# Substitutions in a minibinder against a DUF35 domain-containing protein

The target is a DUF35 domain-containing protein from an unclassified Novosphingobium.

Target sequence: MMYVSAVTPFAHKSESADVTVTDGQYHCRAFSYPCHAVEGEVVTEPLQLFDEAICLMFEDAEPRIESTGDVGFRHFGVAKVLDVENDLLSVGELIFQVGELPRGLAVGDAVEFECVRIDLR

Starting binder sequence: GEERIRDLLSRFSIEDIVREYRIYLELKRLLEAGEISEEQFRALAPAYMEIRAYLTDEELARLAREHQ

Predicted starting complex, target first:
């Protein structure tokens, strides 16, 4: 399951926050606005990739996700296609929704992805 | 022109555009208050920067008022 492991509002009483979401093995930094997340909360909806690029890639590549960039909100990784109909990717138990998967992908395919931000809505 | 606008709308609904504008307003307030860095602002508001290539601040403010 994926859950919130940290909530850091950008300022006292700000509506926006930097939220760490994890499944115990993998983690990511999500942007949340308006943020209602509470540390320890189970996340039941997919996280949203924002401004993503996705490529079918390497056979059997090890799943991974890492935050990058000067301040760490951009992400790169290797995911598996979880659901073609609903445009879902997974890294472990972290589940991400994208706008539209490239045509020709099947469940279980490995994809390399990048995005400028991950959103917890 | 029109190709760029169609590209924008293929990636963002009107509701998403308004949401990203409201995110920009929140982040700008934080930046002006010294609560986030300019680097954080640019990293978190790239949607707004992309959207601004197609729509002016005045047009965005109008959309936000209409989609209260």

All structures and outcomes described here are computed predictions, not laboratory measurements.

Design 1. For the variant with E20I and E26M, the predicted binding affinity declines sharply. Both positions lie in the binder's second helix. In the starting design, Glu20 forms a salt bridge with the target's Arg117, while Glu26 hydrogen bonds to the target's Ser16 and to the backbone of Glu15 and Ser16. Isoleucine and methionine cannot reproduce these polar interactions. The variant cannot be placed reliably on the target, however, so its contacts are unknown, and the loss cannot be divided between the substitutions. The starting design remains the baseline.

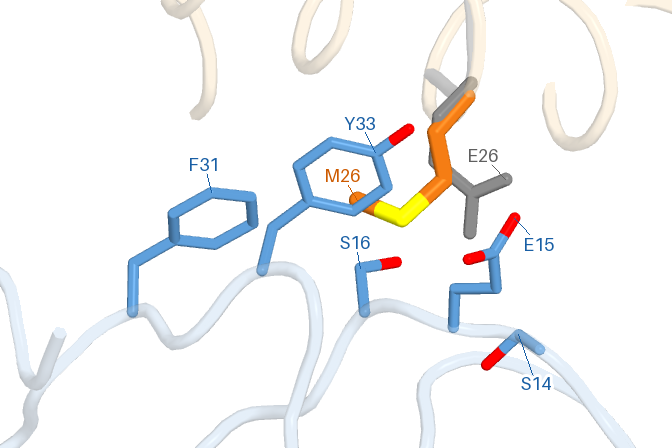
The E26M site, with the variant laid onto the earlier design's pose, shows the old side chain in gray, the new one in orange and target residues Ser14, Glu15, Ser16, Phe31 and Tyr33 in blue. Throughout, dashed lines are the polar contacts of just the one model drawn; the discussion ignores those that don't recur across predictions.

Design 2. The net result of E20V with E39M is much poorer predicted binding. Val20 gives up the salt bridge to the target's Arg117 and finds no lasting partner. In the third helix, Met39 rests against the target's Asp70 and Val71, where Glu39 only grazes Val71. The missing salt bridge is the likelier cause of the decline, although neither substitution is tested alone. Neither is kept.

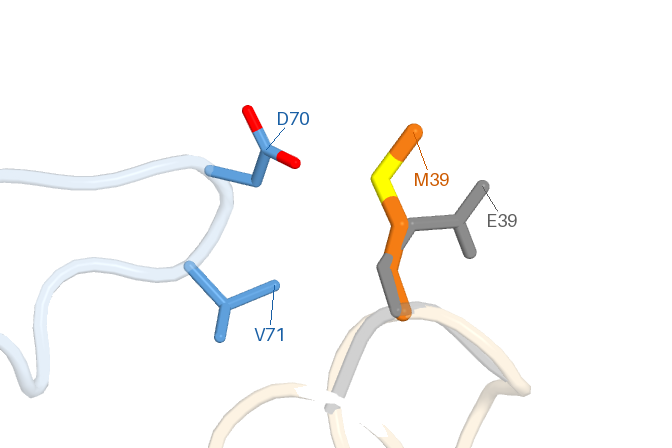
The E39M substitution is shown with target residues Asp70 and Val71.

Design 3. Carrying R22Y, the binder is predicted to bind much like the baseline. Arginine and tyrosine at this second-helix position both make only glancing contact with the target's Tyr33, which suggests that the site is too peripheral for the exchange of a charge for a ring to matter. The binder's Glu26 also no longer lies near the like charge of the target's Glu15, without evident benefit. The baseline keeps Arg22.

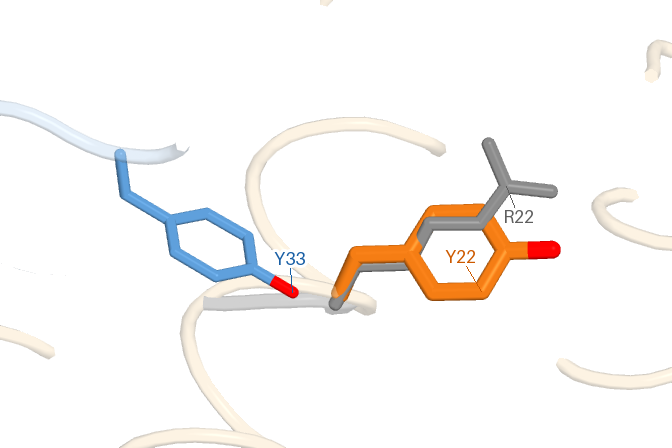
The R22Y substitution is shown with target residue Tyr33.

Design 4. When E26F is put into the binder, predicted affinity for the target falls steeply. Glu26 hydrogen bonds to the target loop at Glu15 and Ser16 and lies against Ser16 and Tyr33. A carboxylate suits the exposed backbone amides and serine hydroxyl of such a loop, whereas a phenyl ring adds bulk and cannot replace those bonds. This explanation is an inference, since the variant yields no dependable model of the complex, but the design does show that a change at position 26 alone can be very costly. The substitution is discarded.

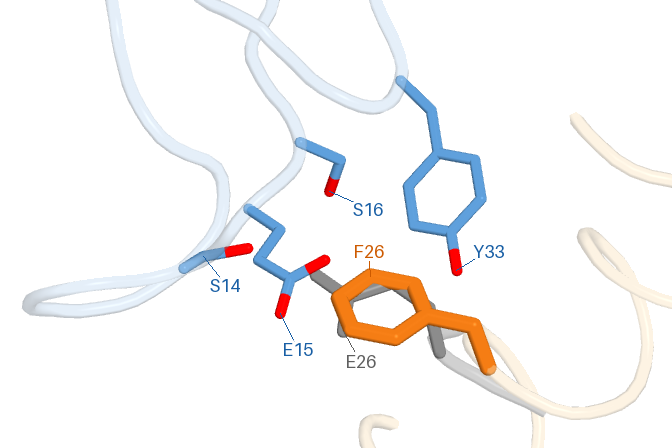
The E26F substitution is shown with target residues Ser14, Glu15, Ser16 and Tyr33.

Design 5. For the variant with E35L and L44K, the computed affinity drops markedly. The binder's loop residue 35 touches the target's Ala11 as either glutamate or leucine. Leu44, in the third helix, sits among the target's Phe10, Phe31, Phe73 and Arg117, with a backbone hydrogen bond to Arg117. Lys44 retains only Phe10 and Phe73 and brings its positive charge near the target's Arg29. Other contacts rearrange, with the binder's Ile36 and Gln40 leaving the target's Phe10 and Val71. Placing a charge in an aromatic patch probably does most of the harm, and the baseline stands.

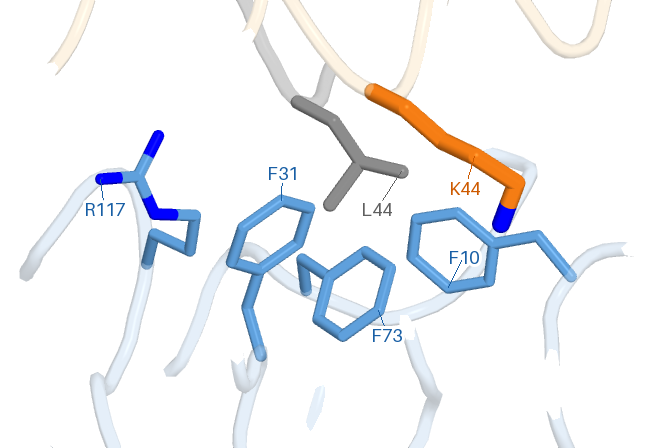
The L44K substitution is shown with target residues Phe10, Phe31, Phe73 and Arg117.

Design 6. The overall effect of P46G with A53R is improved predicted binding. Both substitutions are in the third helix. Pro46 lies against the target's Val116, a contact that Gly46 lacks, and residue 53 has no persistent contact before or after. The contacts therefore do not explain the gain. Removing proline may let the helix settle differently, but an indirect effect of Arg53 is also possible. Both substitutions enter the baseline.

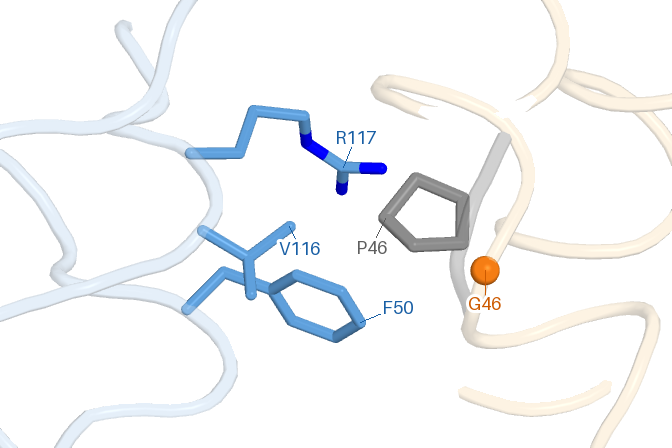
The P46G substitution is shown with target residues Phe50, Val116 and Arg117.

Design 7. With R19G and R22H, the binder is expected to bind worse than the baseline. In that baseline, Arg19 of the second helix hydrogen bonds to the backbone of the target's Tyr33, forms a salt bridge with Asp119 and lies along Arg121, despite the nearby positive charges of Arg117 and Arg121. Glycine loses all of this and may also weaken the helix. His22 merely brushes Tyr33, against which Arg22 now packs. New contacts elsewhere, including a hydrogen bond from the binder's Glu26 to the target's Ser14, apparently do not compensate, and the pair is dropped.

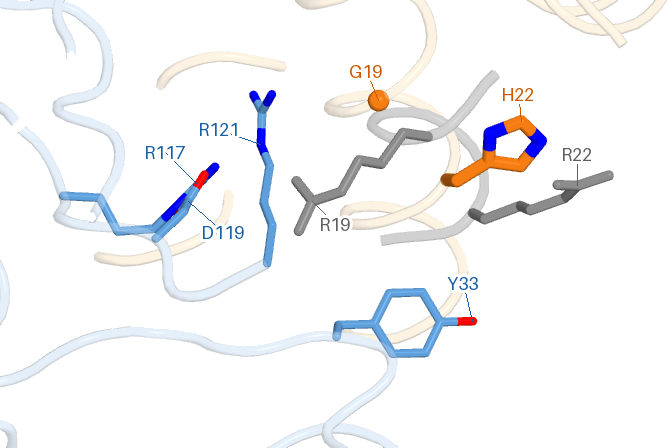
The R19G and R22H substitutions are shown with target residues Tyr33, Arg117, Asp119 and Arg121.

Design 8. When I23Y and E26V are introduced into the second helix, modelled affinity holds about level. Tyr23 keeps the contacts of Ile23 with the target's Phe31 and Tyr33 and also reaches Arg117. Val26 still touches Tyr33 but loses the hydrogen bonds to the target loop. Elsewhere, the binder's Arg11 and Phe12 gain a salt bridge and packing, respectively, with the target's Asp51, while the binder's Arg19 loses its hydrogen bond and salt bridge. Glu26 is thus replaceable in this setting, perhaps because valine is small enough to fit or because the gains offset the losses. The baseline is unchanged.

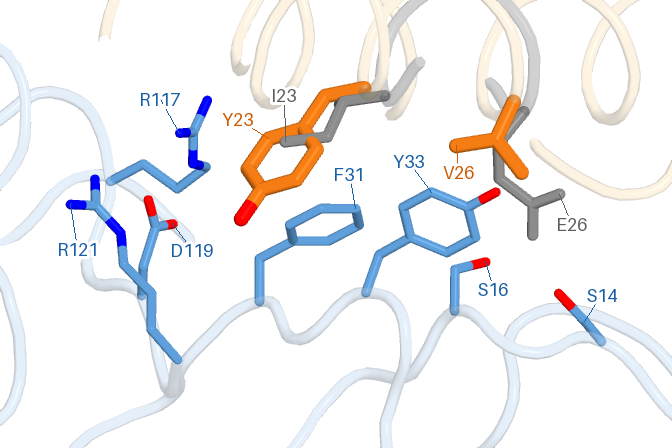
The I23Y and E26V substitutions are shown with target residues Ser14, Ser16, Phe31, Tyr33, Arg117, Asp119 and Arg121.

Design 9. For the variant with E26R and I36L, predicted affinity declines by a wide margin. Arg26 lies against the target's Tyr33 and hydrogen bonds to it, but gives up the bonds that glutamate makes with Glu15 and Ser16. In the binder's loop, Leu36 meets the target's Phe10 as Ile36 does. Position 26 is the more probable source of the loss: arginine, like phenylalanine, is a large residue that does not engage the target loop. Neither substitution is carried forward.

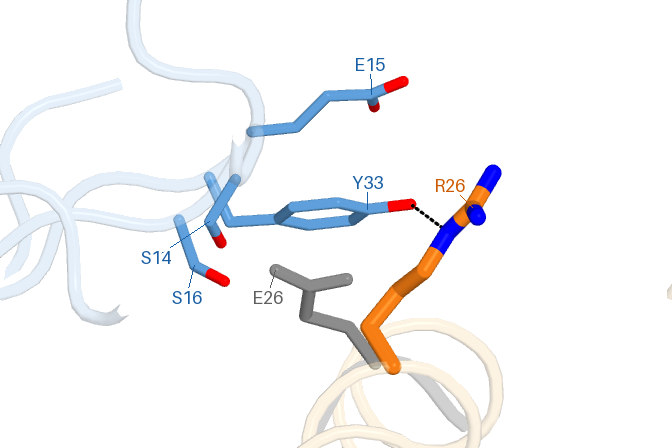
The E26R substitution is shown with target residues Ser14, Glu15, Ser16 and Tyr33.

Design 10. Taken together, F12Y and M49F give stronger predicted binding. The binder's Phe12, in a loop, has no consistent target contact in the baseline, and Tyr12 only just reaches the target's Asp51. Residue 49, in the third helix, has no lasting contact as either methionine or phenylalanine. A tyrosine hydroxyl is a plausible partner for aspartate, but so faint a contact explains little, and the credit belongs to the pair. Both join the baseline.

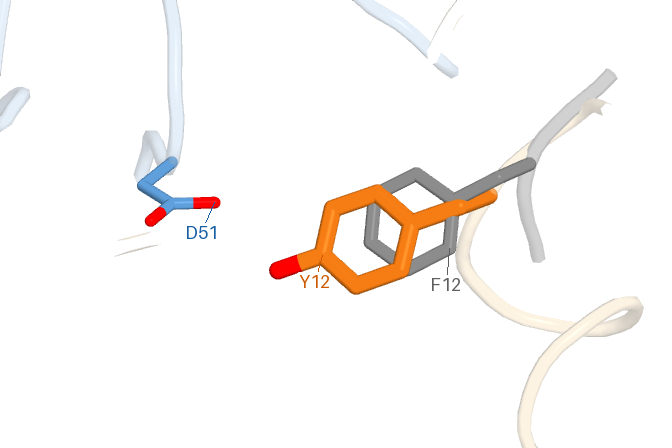
The F12Y substitution is shown with target residue Asp51.

Design 11. Carrying R19Y and E20L, the binder is predicted to bind far worse than the baseline. Tyr19 contacts the target's Phe50 and Arg121 and hydrogen bonds to Asp119, but lacks arginine's salt bridge and its bond to the Tyr33 backbone. Leu20 stays against the target's Phe50 while losing the salt bridge to Arg117. The target's cluster of Arg117, Asp119 and Arg121 appears to favor charged partners over neutral packing, and the baseline retains Arg19 and Glu20.

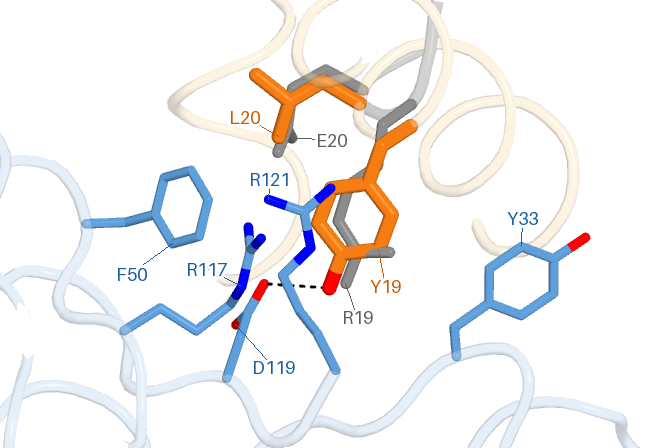
The R19Y and E20L substitutions are shown with target residues Tyr33, Phe50, Arg117, Asp119 and Arg121.

Design 12. When R53K is made in the third helix, expected affinity stays about the same. Neither side chain makes sustained contact with the target, and both are long and positively charged. Arginine itself thus seems unnecessary here, although the value of the charge remains untested. Arg53 stays in the baseline.

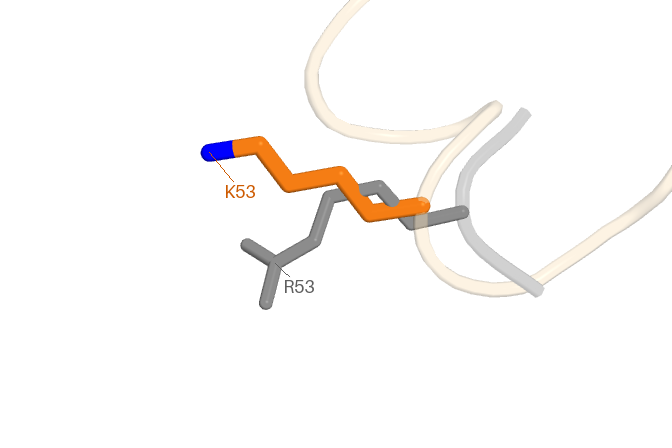
The R53K substitution is shown, with no target residue near enough to draw.

Design 13. For the R62Q variant, the computed affinity holds steady. Residue 62 lies in the binder's fourth helix and engages the target in neither form, which probably explains why removing its charge matters so little. The substitution is not adopted.

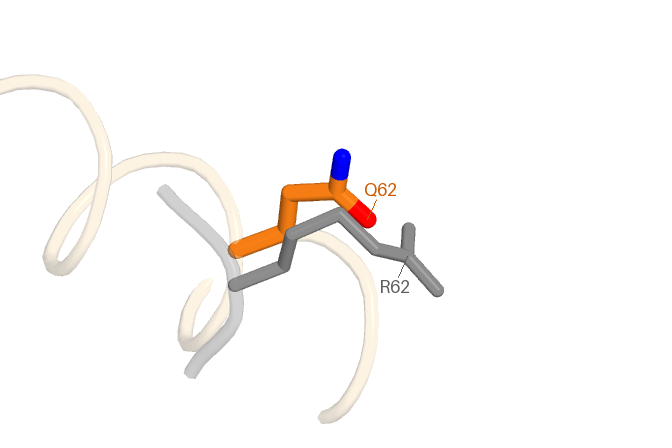
The R62Q substitution is shown, with no target residue close enough to appear.

Design 14. The result of L44S is much weaker predicted binding. Ser44 preserves the backbone hydrogen bond to the target's Arg117 and still touches Phe10, but loses leucine's packing against Phe31, Phe73 and Arg117. Because the substitution is made alone and the backbone bond survives, the loss points to the side chain. Together with the lysine of design 5, it suggests that this aromatic patch needs a substantial nonpolar partner. Leu44 is retained.

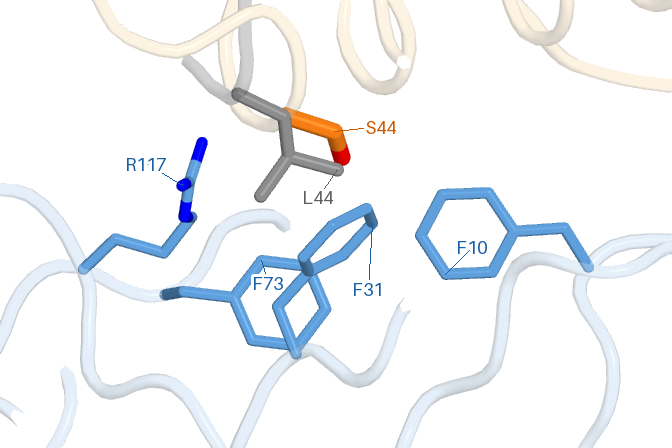
The L44S substitution is shown with target residues Phe10, Phe31, Phe73 and Arg117.

Design 15. With L27M, the binder is predicted to bind better than the baseline. Leu27, in the second helix, scarcely reaches the target's Phe31, whereas Met27 packs against it. The longer, more flexible side chain plausibly closes a gap, and its sulfur suits an aromatic neighbor. The binder's Tyr12 and Leu30 also gain packing with the target's Asp51 and Phe10, respectively, while its Ile23 loses contact with Tyr33 and its Glu26 loses the bond to the Ser16 backbone. Met27 becomes part of the baseline.

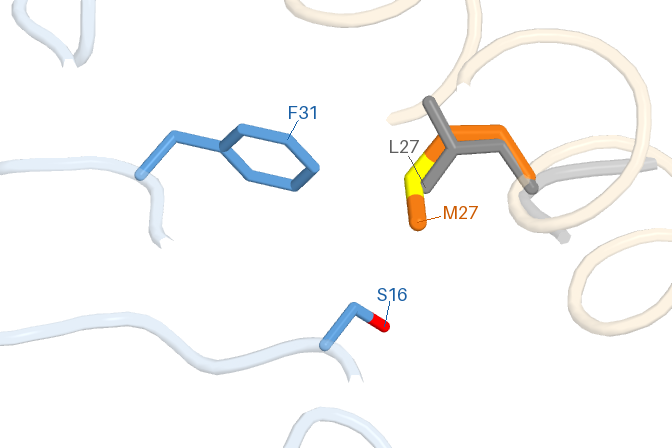
The L27M substitution is shown with target residues Ser16 and Phe31.

Design 16. When L30Y and Q40F are placed in the binder, predicted affinity falls greatly. Leu30 touches only the target's Phe10, whereas Tyr30 adds Ala11 and Ser14, with a hydrogen bond to the latter. In the third helix, Phe40 extends glutamine's contact with the target's Val71 to Phe10 and Phe73. Meanwhile, the binder's Tyr12, Glu26 and Met27 lose their packing against the target's Asp51, Ser16 and Phe31, respectively. One or both rings may shift the binder, gaining local contacts at the expense of the wider fit. The pair is not kept.

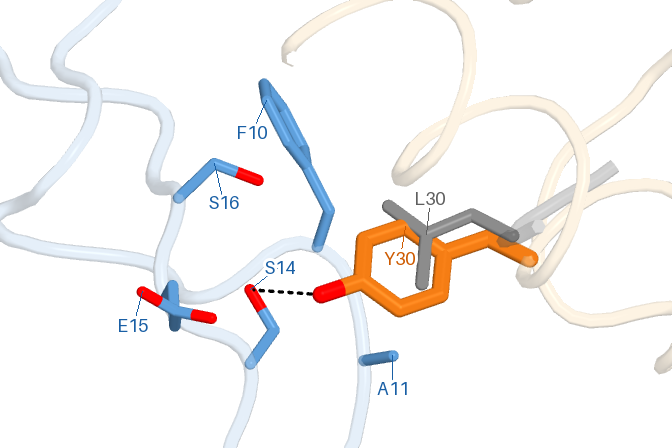
The L30Y substitution is shown with target residues Phe10, Ala11, Ser14, Glu15 and Ser16.

The best binder overall is design 15, which carries F12Y, L27M, P46G, M49F and A53R. It is predicted to bind far better than the starting design, and its interface is modelled with confidence.

Final binder sequence: GEERIRDLLSRYSIEDIVREYRIYLEMKRLLEAGEISEEQFRALAGAYFEIRRYLTDEELARLAREHQ

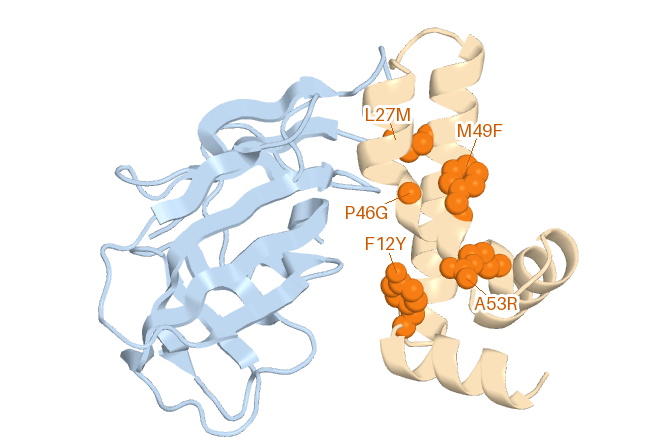
The whole final complex is shown with the target in pale blue, the binder in pale orange and the side chains that differ from the start as orange spheres.

Against this target, the predictions favor a binder that covers the aromatic surface with medium-sized nonpolar side chains. The clearest cases are Leu44, set among the target's Phe10, Phe31 and Phe73, and Met27, which reaches Phe31. The binder's Ile23, Leu30 and Ile36 add to this packing, and its Ala47 lies against the target's Phe50.

The predictions also favor complementary polar residues around that surface. The binder's Arg19 and Glu20 pair with the target's Asp119 and Arg117, although their importance is inferred only from double substitutions. Glutamate suits binder position 26, where it hydrogen bonds to the target's Ser16, and valine is tolerated there in the company of Tyr23. The binder's Tyr12, which hydrogen bonds to the target's Asp51 in the final model, is favored jointly with Phe49, as is Gly46 jointly with Arg53. Positions 22, 53 and 62 accept the single substitutions tried.

The changes to avoid, on these predictions, are a small polar or positively charged residue at binder position 44, a large residue such as phenylalanine or arginine at 26, removal of the charges at 19 and 20, and aromatic rings at 30 and 40 together.